Designing a nanobody against coenzyme PQQ synthesis protein D

The target is coenzyme PQQ synthesis protein D from Nitrospirota, possibly a single domain of it: MAADDFIVTLSNQEACMSHAVQVSKEDLMSLSLLVPKQRQDVHSTMLDWESVVLNLSTGRYYTLNPVGALIWNQCQGDRSLAEILESVCREFDVPADQAHRDLMELMRHLEEEGLLHIERR

The starting nanobody, numbered sequentially along its chain: QVQLVETGGGLVQPGGSLRLSCTASGFSSNAHFMTWYRQAPGKQRELVAVIFFANDKTNYTDSVRGRFTISRDNTKNMVYLQMNSLKPEDTAVYYCNVGPNSSWGQGTQVTVSS

Predicted complex (target, then binder):
């Protein structure tokens, strides 16, 4: 039980040249209250724009593609999910509503696997 | 195809020492770390130690911290686990792994018994 693969891919290749508001104002406000932080017993490294994340408590490890790695590296307890969503849309060719859904699904999976904690502020 | 061979296990008295060796071959150039896991009878496999290739940083499960040391020989594709101050609860089959990778070797049995 040591090598589970946990990959989240944002597959839409459309350009995100400007942040089109396809995420409701209410959803953006909710995201601004959520601050993810990697747990202390989790370690990660990056190679070739992908990250490998190891849960030291369970011994399971996970791979994250470049989008997931960008998100993961910002989960330091100093930014909201709204700020992280903006960075995803700035750096990758993805519609904002798709990025929002995929971000929330990734956050749910990472929290379920004990890799981060989401603080509400 | 990754091939993992663990050696160095055996029977030892409490307080004794053993040095485990792991030879890895066929591993991907994308390998990030090497780990030791162990599995005691009737229990799930658990992480014991990790060494990260990028910076040689190490970490350990709490039950072995201060007693076990993971190290590697970067010239021989070998990883070691030095086990000191062994206790009966360290009795298990020990496995190495080169992560990420889902295949396993046969492991090496460590038995700590008076």
């Amino acid at each position: 039980m040591a090598a589970d693969d946990f990959i989240v891919t944002l597959s839409n290749q459309e350009a995100c040249m400007s942040h089109a508001v396809q995420v409701s104002k209410e959803d953006l406000m909710s995201l601004s209250l959520l601050v993810p932080k990697q747990r202390q017993d989790v370690h990660s490294t990056m190679l070739d724009w992908e990250s490998v994340v190891l849960n030291l408590s369970t011994g399971r490890y996970y791979t994250l593609n470049p989008v997931g790695a960008l998100i993961w590296n910002q989960c330091q307890g100093d930014r909201s999910l709204a700020e992280i969503l903006e960075s995803v849309c700035r750096e990758f060719d993805v519609p904002a509503d798709q990025a929002h859904r995929d971000l929330m699904e990734l956050m749910r999976h990472l929290e379920e696997e004990g890799l981060l904690h989401i603080e509400r502020r | 195809q990754v091939q993992l061979v663990e050696t160095g296990g055996g029977l030892v008295q409490p307080g004794g020492s053993l040095r485990l060796s792991c030879t890895a071959s066929g591993f991907s150039s994308n390998a990030h770390f090497m780990t030791w896991y162990r599995q005691a009878p009737g229990k799930q496999r658990e992480l014991v130690a990790v060494i990260f290739f990028a910076n040689d940083k190490t970490n350990y499960t709490d039950s072995v911290r201060g007693r076990f040391t993971i190290s590697r020989d970067n010239t021989k594709n070998m990883v070691y686990l030095q086990m000191n101050s062994l206790k009966p609860e360290d009795t298990a089959v020990y496995y190495c792994n080169v992560g990420p990778n889902s295949s396993w070797g046969q492991g090496t049995q460590v038995t700590v018994s008076s």

All structures and effects on binding described here are computed by a model, not measured.

The first design changes serine 29 to asparagine in CDR1, and predicted binding is unchanged. Both side chains only graze the target's Leu47, so this position seems to contribute little. The starting sequence remains the working design.

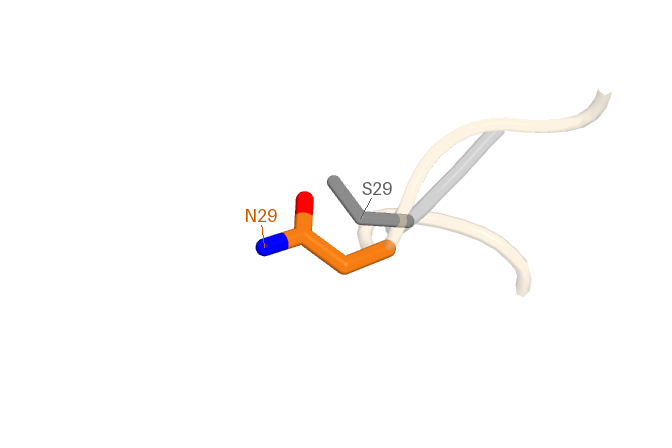
Serine 29 to asparagine, with the old side chain in gray and the new one in orange; target residues, blue in these close-ups, are too distant to appear here. Throughout, dashed lines are the polar contacts of just the one model drawn; the text goes by what most predictions agree on, which may be fewer bonds.

Changing phenylalanine 33 to glycine, proline 100 to asparagine and asparagine 101 to aspartate is predicted to be damaging. Phe33 in CDR1 and Pro100 in CDR3 both rest against the target's Val52 and Tyr61, and the binder's Asn101 hydrogen-bonds to Tyr61 through its backbone. The variant cannot be placed reliably and is dropped. Stripping nonpolar cover from this patch is a plausible cause, though no single substitution can be blamed.

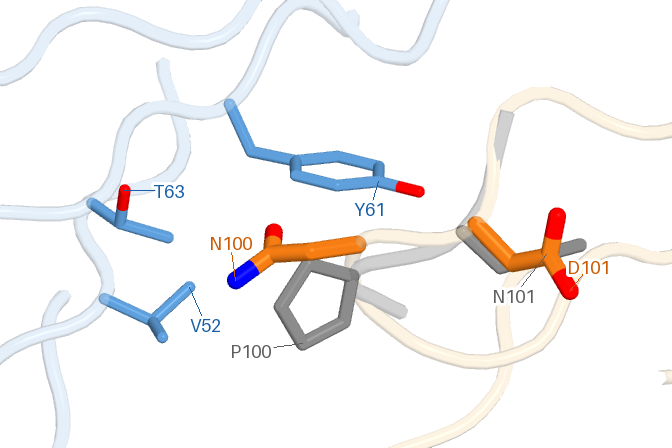
Proline 100 to asparagine and asparagine 101 to aspartate, overlaid on the earlier pose beside target Val52, Tyr61 and Thr63.

With phenylalanine 52 changed to aspartate in CDR2, the nanobody is expected to be a stronger binder. The ring lay against the target's His43, Thr45 and Leu54, whereas the carboxylate hydrogen-bonds to Thr45, suggesting that this partly polar spot prefers a polar partner. Elsewhere, the binder's Phe33 reaches target Thr45, its Leu47 reaches target Leu54, and its Thr35 gains a hydrogen bond to target Tyr61 as Asn101 loses one. This becomes the working design.

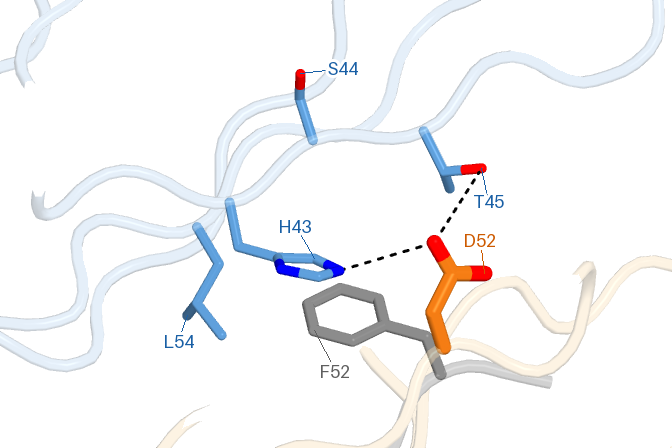
Phenylalanine 52 to aspartate, with target His43, Ser44, Thr45 and Leu54.

Proline 100 to glycine scores below the working design. The proline ring sits against the target's Tyr61, which glycine hardly reaches, and glycine probably also loosens CDR3. A new contact between the binder's Phe33 and target Leu54 does not compensate, so proline stays.

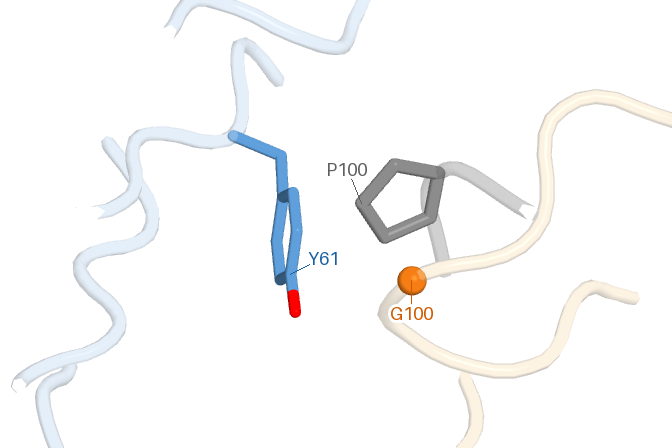
Proline 100 to glycine near target Tyr61, with the old binder overlaid on the new pose.

Aspartate 52 to asparagine is expected to reduce affinity sharply. Aspartate hydrogen-bonds to the target's Thr45, but the model finds no dependable binding arrangement with asparagine. The two are nearly the same shape, which points to the negative charge, or the carboxylate's ability to accept hydrogen bonds at both oxygens. Asp52 is kept.

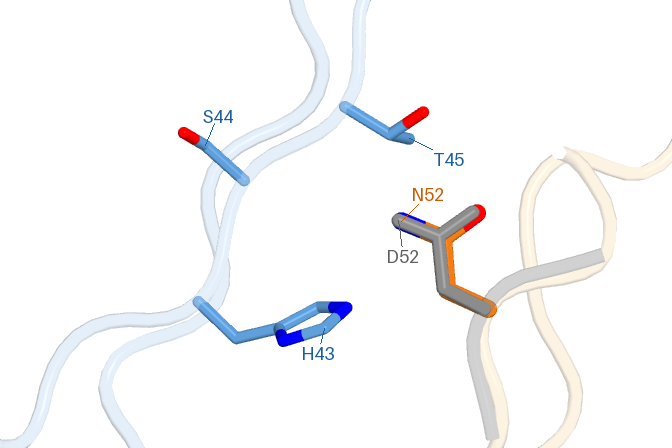
Aspartate 52 to asparagine, with target His43, Ser44 and Thr45.

The next design combines asparagine 30 to tyrosine, histidine 32 to tryptophan and asparagine 59 to glycine, and predicted binding is reduced. In CDR1, Tyr30 remains marginal, while Trp32 keeps histidine's contacts with target Thr45, Leu47 and Val52 and spreads onto Met46, Glu50 and Ser51. In CDR2, glycine gives up the contact that Asn59 made with target Leu56. That loss may outweigh the wider footprint, but the effects cannot be separated. None of these substitutions is kept.

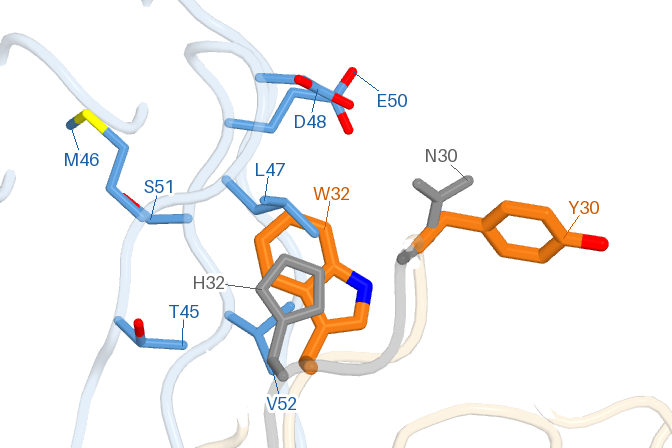
Histidine 32 to tryptophan and asparagine 30 to tyrosine, with target residues including Thr45, Met46, Leu47, Glu50 and Val52.

Glycine 99 to leucine in CDR3 is predicted to be advantageous. Glycine scarcely meets the target's Tyr61, while leucine lays a nonpolar side chain against it, the likely source of the gain. The binder's Asn101 regains its backbone hydrogen bond to that tyrosine and Tyr37 meets target Met1, although Phe33 and Thr35 lose their contacts with Tyr61. Leu99 joins the working design.

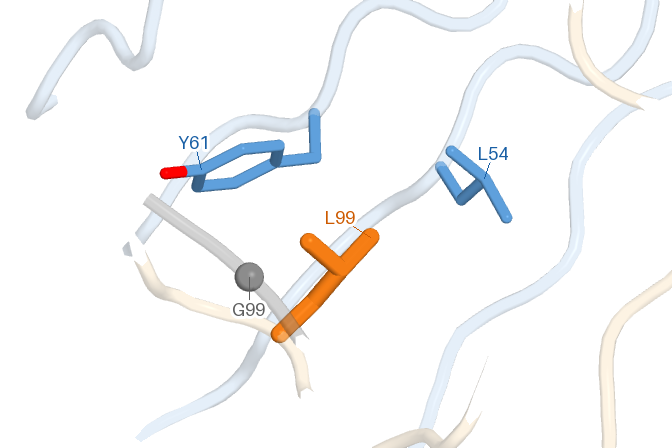
Glycine 99 to leucine, with target Leu54 and Tyr61.

A design with histidine 32 to isoleucine, phenylalanine 33 to leucine and leucine 99 to isoleucine scores above the working design. Ile32 covers target Thr45, Leu47 and Val52 as histidine did, without its hydrogen bond to the Glu50 backbone. Leu33 keeps target His43 and Thr45 but leaves Ser44 and Val52, and Ile99 stays on target Tyr61. Contacts are lost overall, so they do not explain the gain. All three substitutions are carried forward.

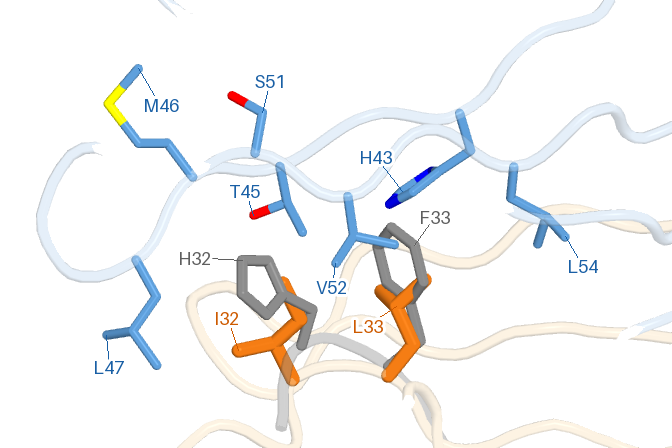
Histidine 32 to isoleucine and phenylalanine 33 to leucine, with target residues including His43, Thr45, Leu47 and Val52.

Returning aspartate 52 to phenylalanine is predicted to be severely damaging. In the working design, Asp52 nestles against the target's His43 and Thr45 and hydrogen-bonds to both. A phenyl ring can form neither bond, and the modelled pose becomes uncertain. Aspartate stays.

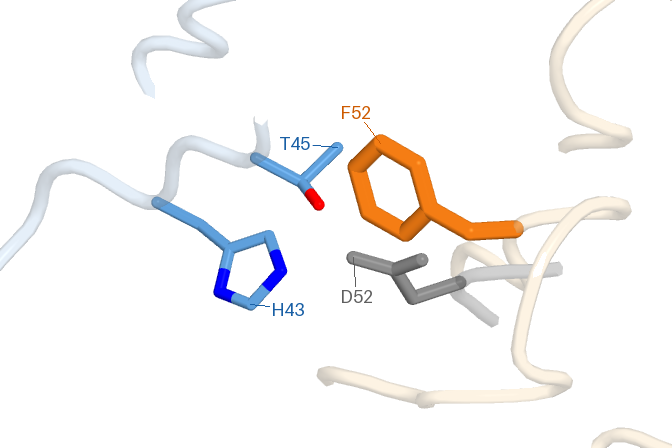
Aspartate 52 to phenylalanine, with target His43 and Thr45.

Alanine 54 to lysine, asparagine 59 to glycine and proline 100 to threonine together give what is expected to be a much weaker binder. The binder's Lys54 in CDR2 gains a hydrogen bond to the target's Met46 backbone, and Thr100 still meets target Tyr61. However, glycine loses Asn59's hydrogen bond to target His43 and most of its contact with Leu56, and the binder's Ile32, Tyr37 and Asn101 also lose contacts. The design is set aside. Both designs with glycine at binder position 59 score lower, though neither isolates it.

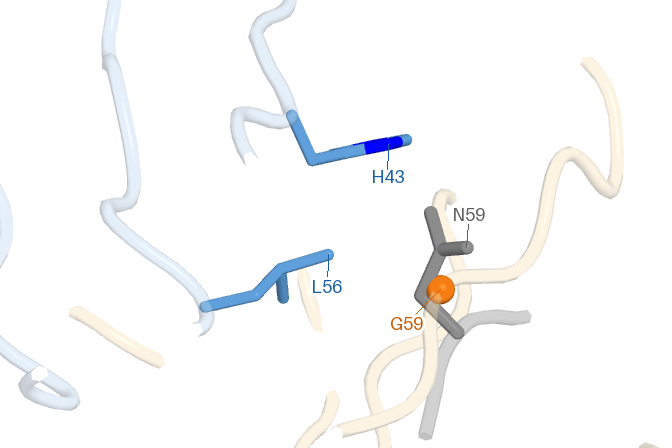
Asparagine 59 to glycine, with target His43 and Leu56.

Changing isoleucine 32 back to histidine leaves predicted binding unchanged, and isoleucine is retained. Either residue covers the target's Thr45, Leu47 and Val52. This suggests that the earlier gain from three substitutions owed more to Leu33, Ile99 or both.

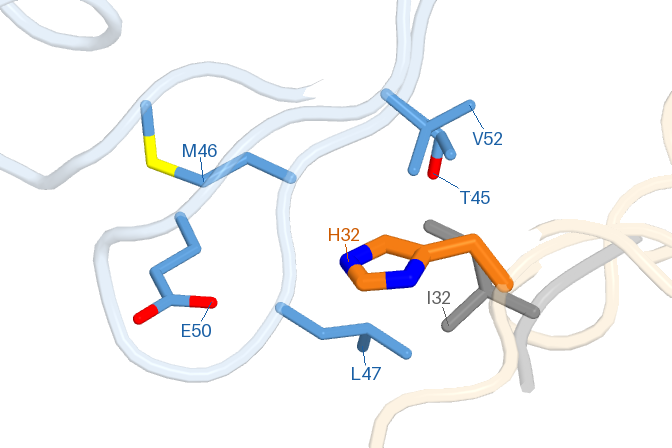
Isoleucine 32 to histidine, with target Thr45, Met46, Leu47, Glu50 and Val52.

Aspartate 52 to glutamate is predicted to be tolerated, scoring about level with the working design. The longer side chain keeps the hydrogen bonds to target His43 and Thr45, with small rearrangements nearby. The carboxylate appears to matter more than its exact reach. The working design keeps aspartate.

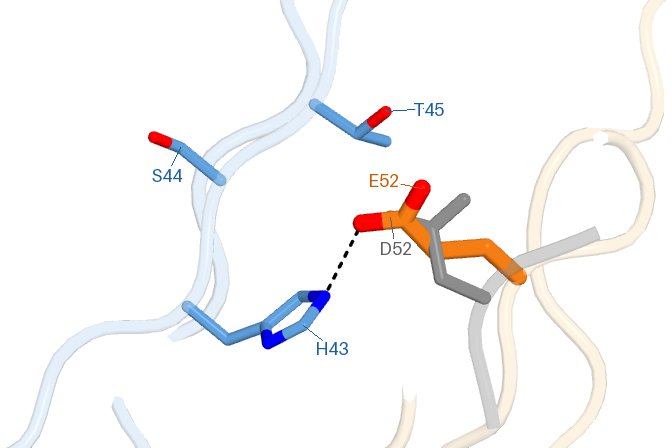
Aspartate 52 to glutamate, with target His43, Ser44 and Thr45.

Aspartate 52 to serine scores far below the working design and is not kept. Serine still hydrogen-bonds to the target's His43 but loses Thr45 and the close fit against both. Taken with the asparagine result, this suggests that a neutral polar group cannot stand in for the carboxylate.

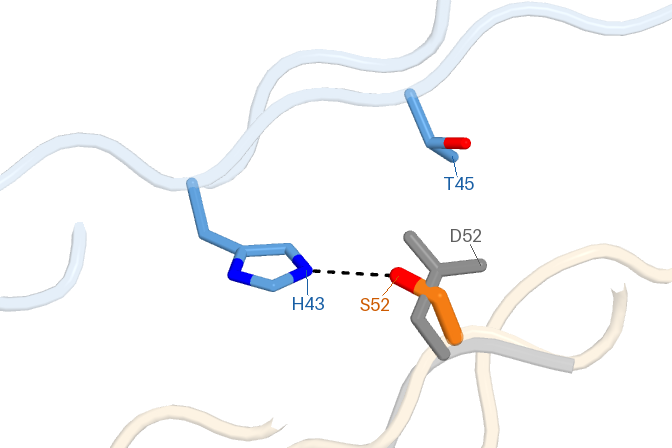
Aspartate 52 to serine, with target His43 and Thr45.

For lysine 57 to glutamine in CDR2, predicted binding is about the same. Lysine leans on the target's His43 and glutamine only brushes it, so neither that contact nor the positive charge seems important. Lysine stays.

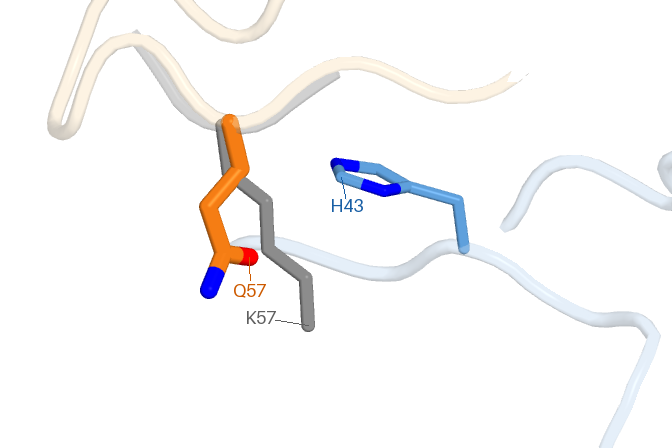
Lysine 57 to glutamine, with target His43.

Isoleucine 32 to leucine is also predicted to be neutral. Leucine covers the same Thr45, Leu47 and Val52 on the target, a surface that appears to accept several medium-sized shapes. The working design is unaltered.

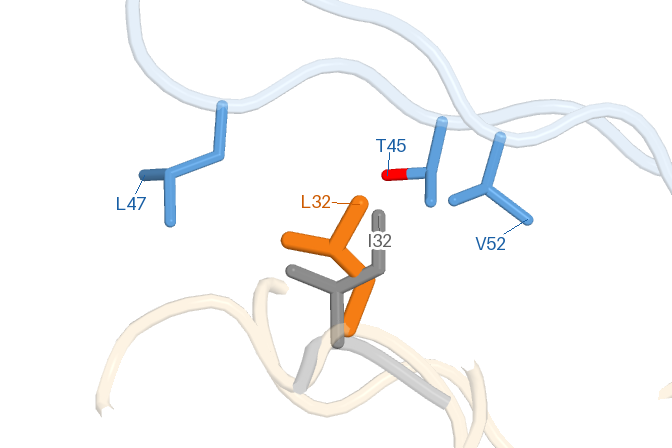
Isoleucine 32 to leucine, with target Thr45, Leu47 and Val52.

Combining leucine 33 to arginine, aspartate 52 to glycine and lysine 57 to asparagine is expected to reduce affinity greatly. All three original residues contact the target's His43, and Leu33 and Asp52 also meet Thr45. The variant has no trustworthy modelled pose and is discarded. Losing the carboxylate could be enough to explain this, so little can be concluded about the other two substitutions.

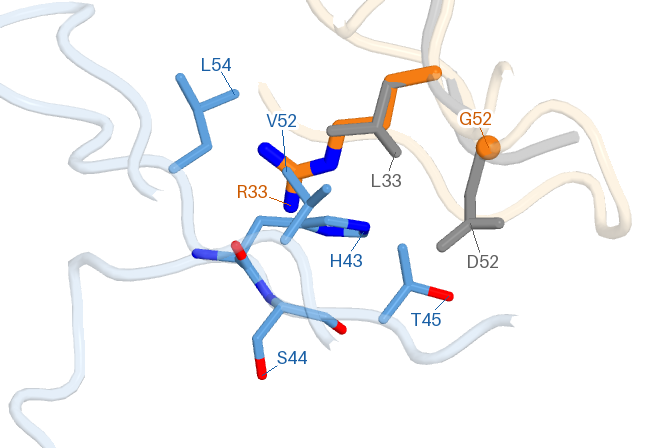
Leucine 33 to arginine and aspartate 52 to glycine, overlaid on the earlier pose near target His43, Ser44, Thr45, Val52 and Leu54.

With serine 29 to arginine, isoleucine 99 to tyrosine and serine 103 to tyrosine, predicted binding is strongly reduced. Neither Arg29 nor Tyr103 in CDR3 engages the target consistently. Tyr99 keeps target Tyr61, reaches Val52 and hydrogen-bonds to Thr63, but the binder's Ile32 slips off target Thr45 and Val52, and Leu33 trades His43 for Tyr61. The larger ring may displace CDR1, although it is not tested alone. The design is not adopted.

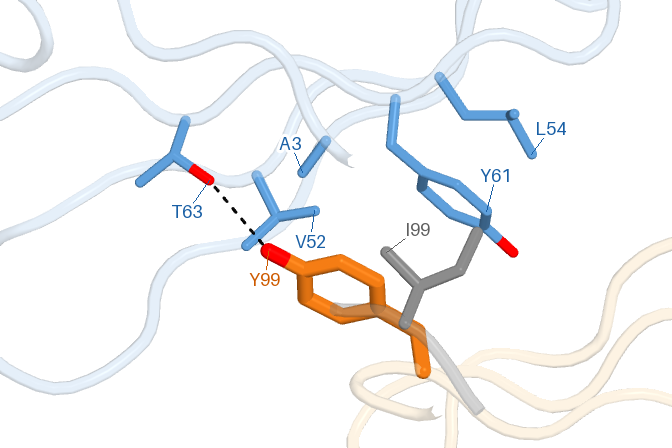
Isoleucine 99 to tyrosine, with target residues including Val52, Leu54, Tyr61 and Thr63.

Serine 29 to glycine is predicted to be tolerated, with no gain. The faint contact with the target's Leu47 disappears and the binder's Ile32 leaves target Val52, at no apparent cost. Serine is retained.

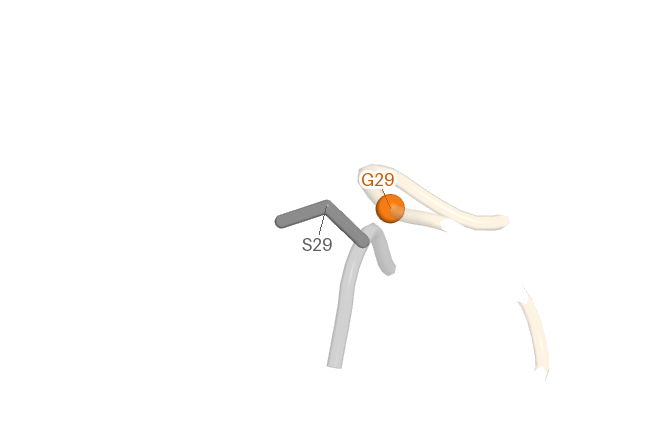
Serine 29 to glycine, with no target residue near enough to draw.

The best design carries Ile32, Leu33, Asp52 and Ile99. It scores far above the starting nanobody, and its modelled interface is moderately confident.

Its sequence is: QVQLVETGGGLVQPGGSLRLSCTASGFSSNAILMTWYRQAPGKQRELVAVIDFANDKTNYTDSVRGRFTISRDNTKNMVYLQMNSLKPEDTAVYYCNVIPNSSWGQGTQVTVSS

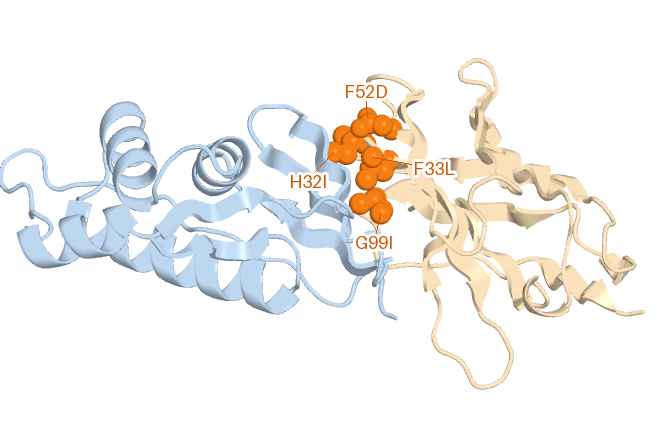
The final complex, with the target in pale blue, the binder in pale orange and the side chains that differ from the start as orange spheres.

The predictions favor a binder that covers the target's strands with compact nonpolar side chains and offers a carboxylate to His43 and Thr45. The clearest preference is at binder position 52, where aspartate and glutamate score alike and asparagine, serine and phenylalanine fall well short. Target Tyr61 is the other focus, and it favors leucine or isoleucine at binder position 99 and proline at 100.

Between these sites, binder position 32 accepts isoleucine, leucine or histidine over target Thr45, Leu47 and Val52, while Leu33 lies against target His43 and Thr45. The binder's Asn59 links target His43 and Leu56 and is probably worth keeping. The framework residues Tyr37 and Leu47, never varied here, cover target Gly59, with the leucine also reaching target Leu54 and Leu56. Binder positions 29 and 57 tolerate the single substitutions tried.

The predictions argue against removing the carboxylate at binder position 52 or placing glycine against target Tyr61. They also give no support to adding bulk for the sake of a wider footprint, since the combinations containing Trp32 or Tyr99 reach more of the target yet score lower.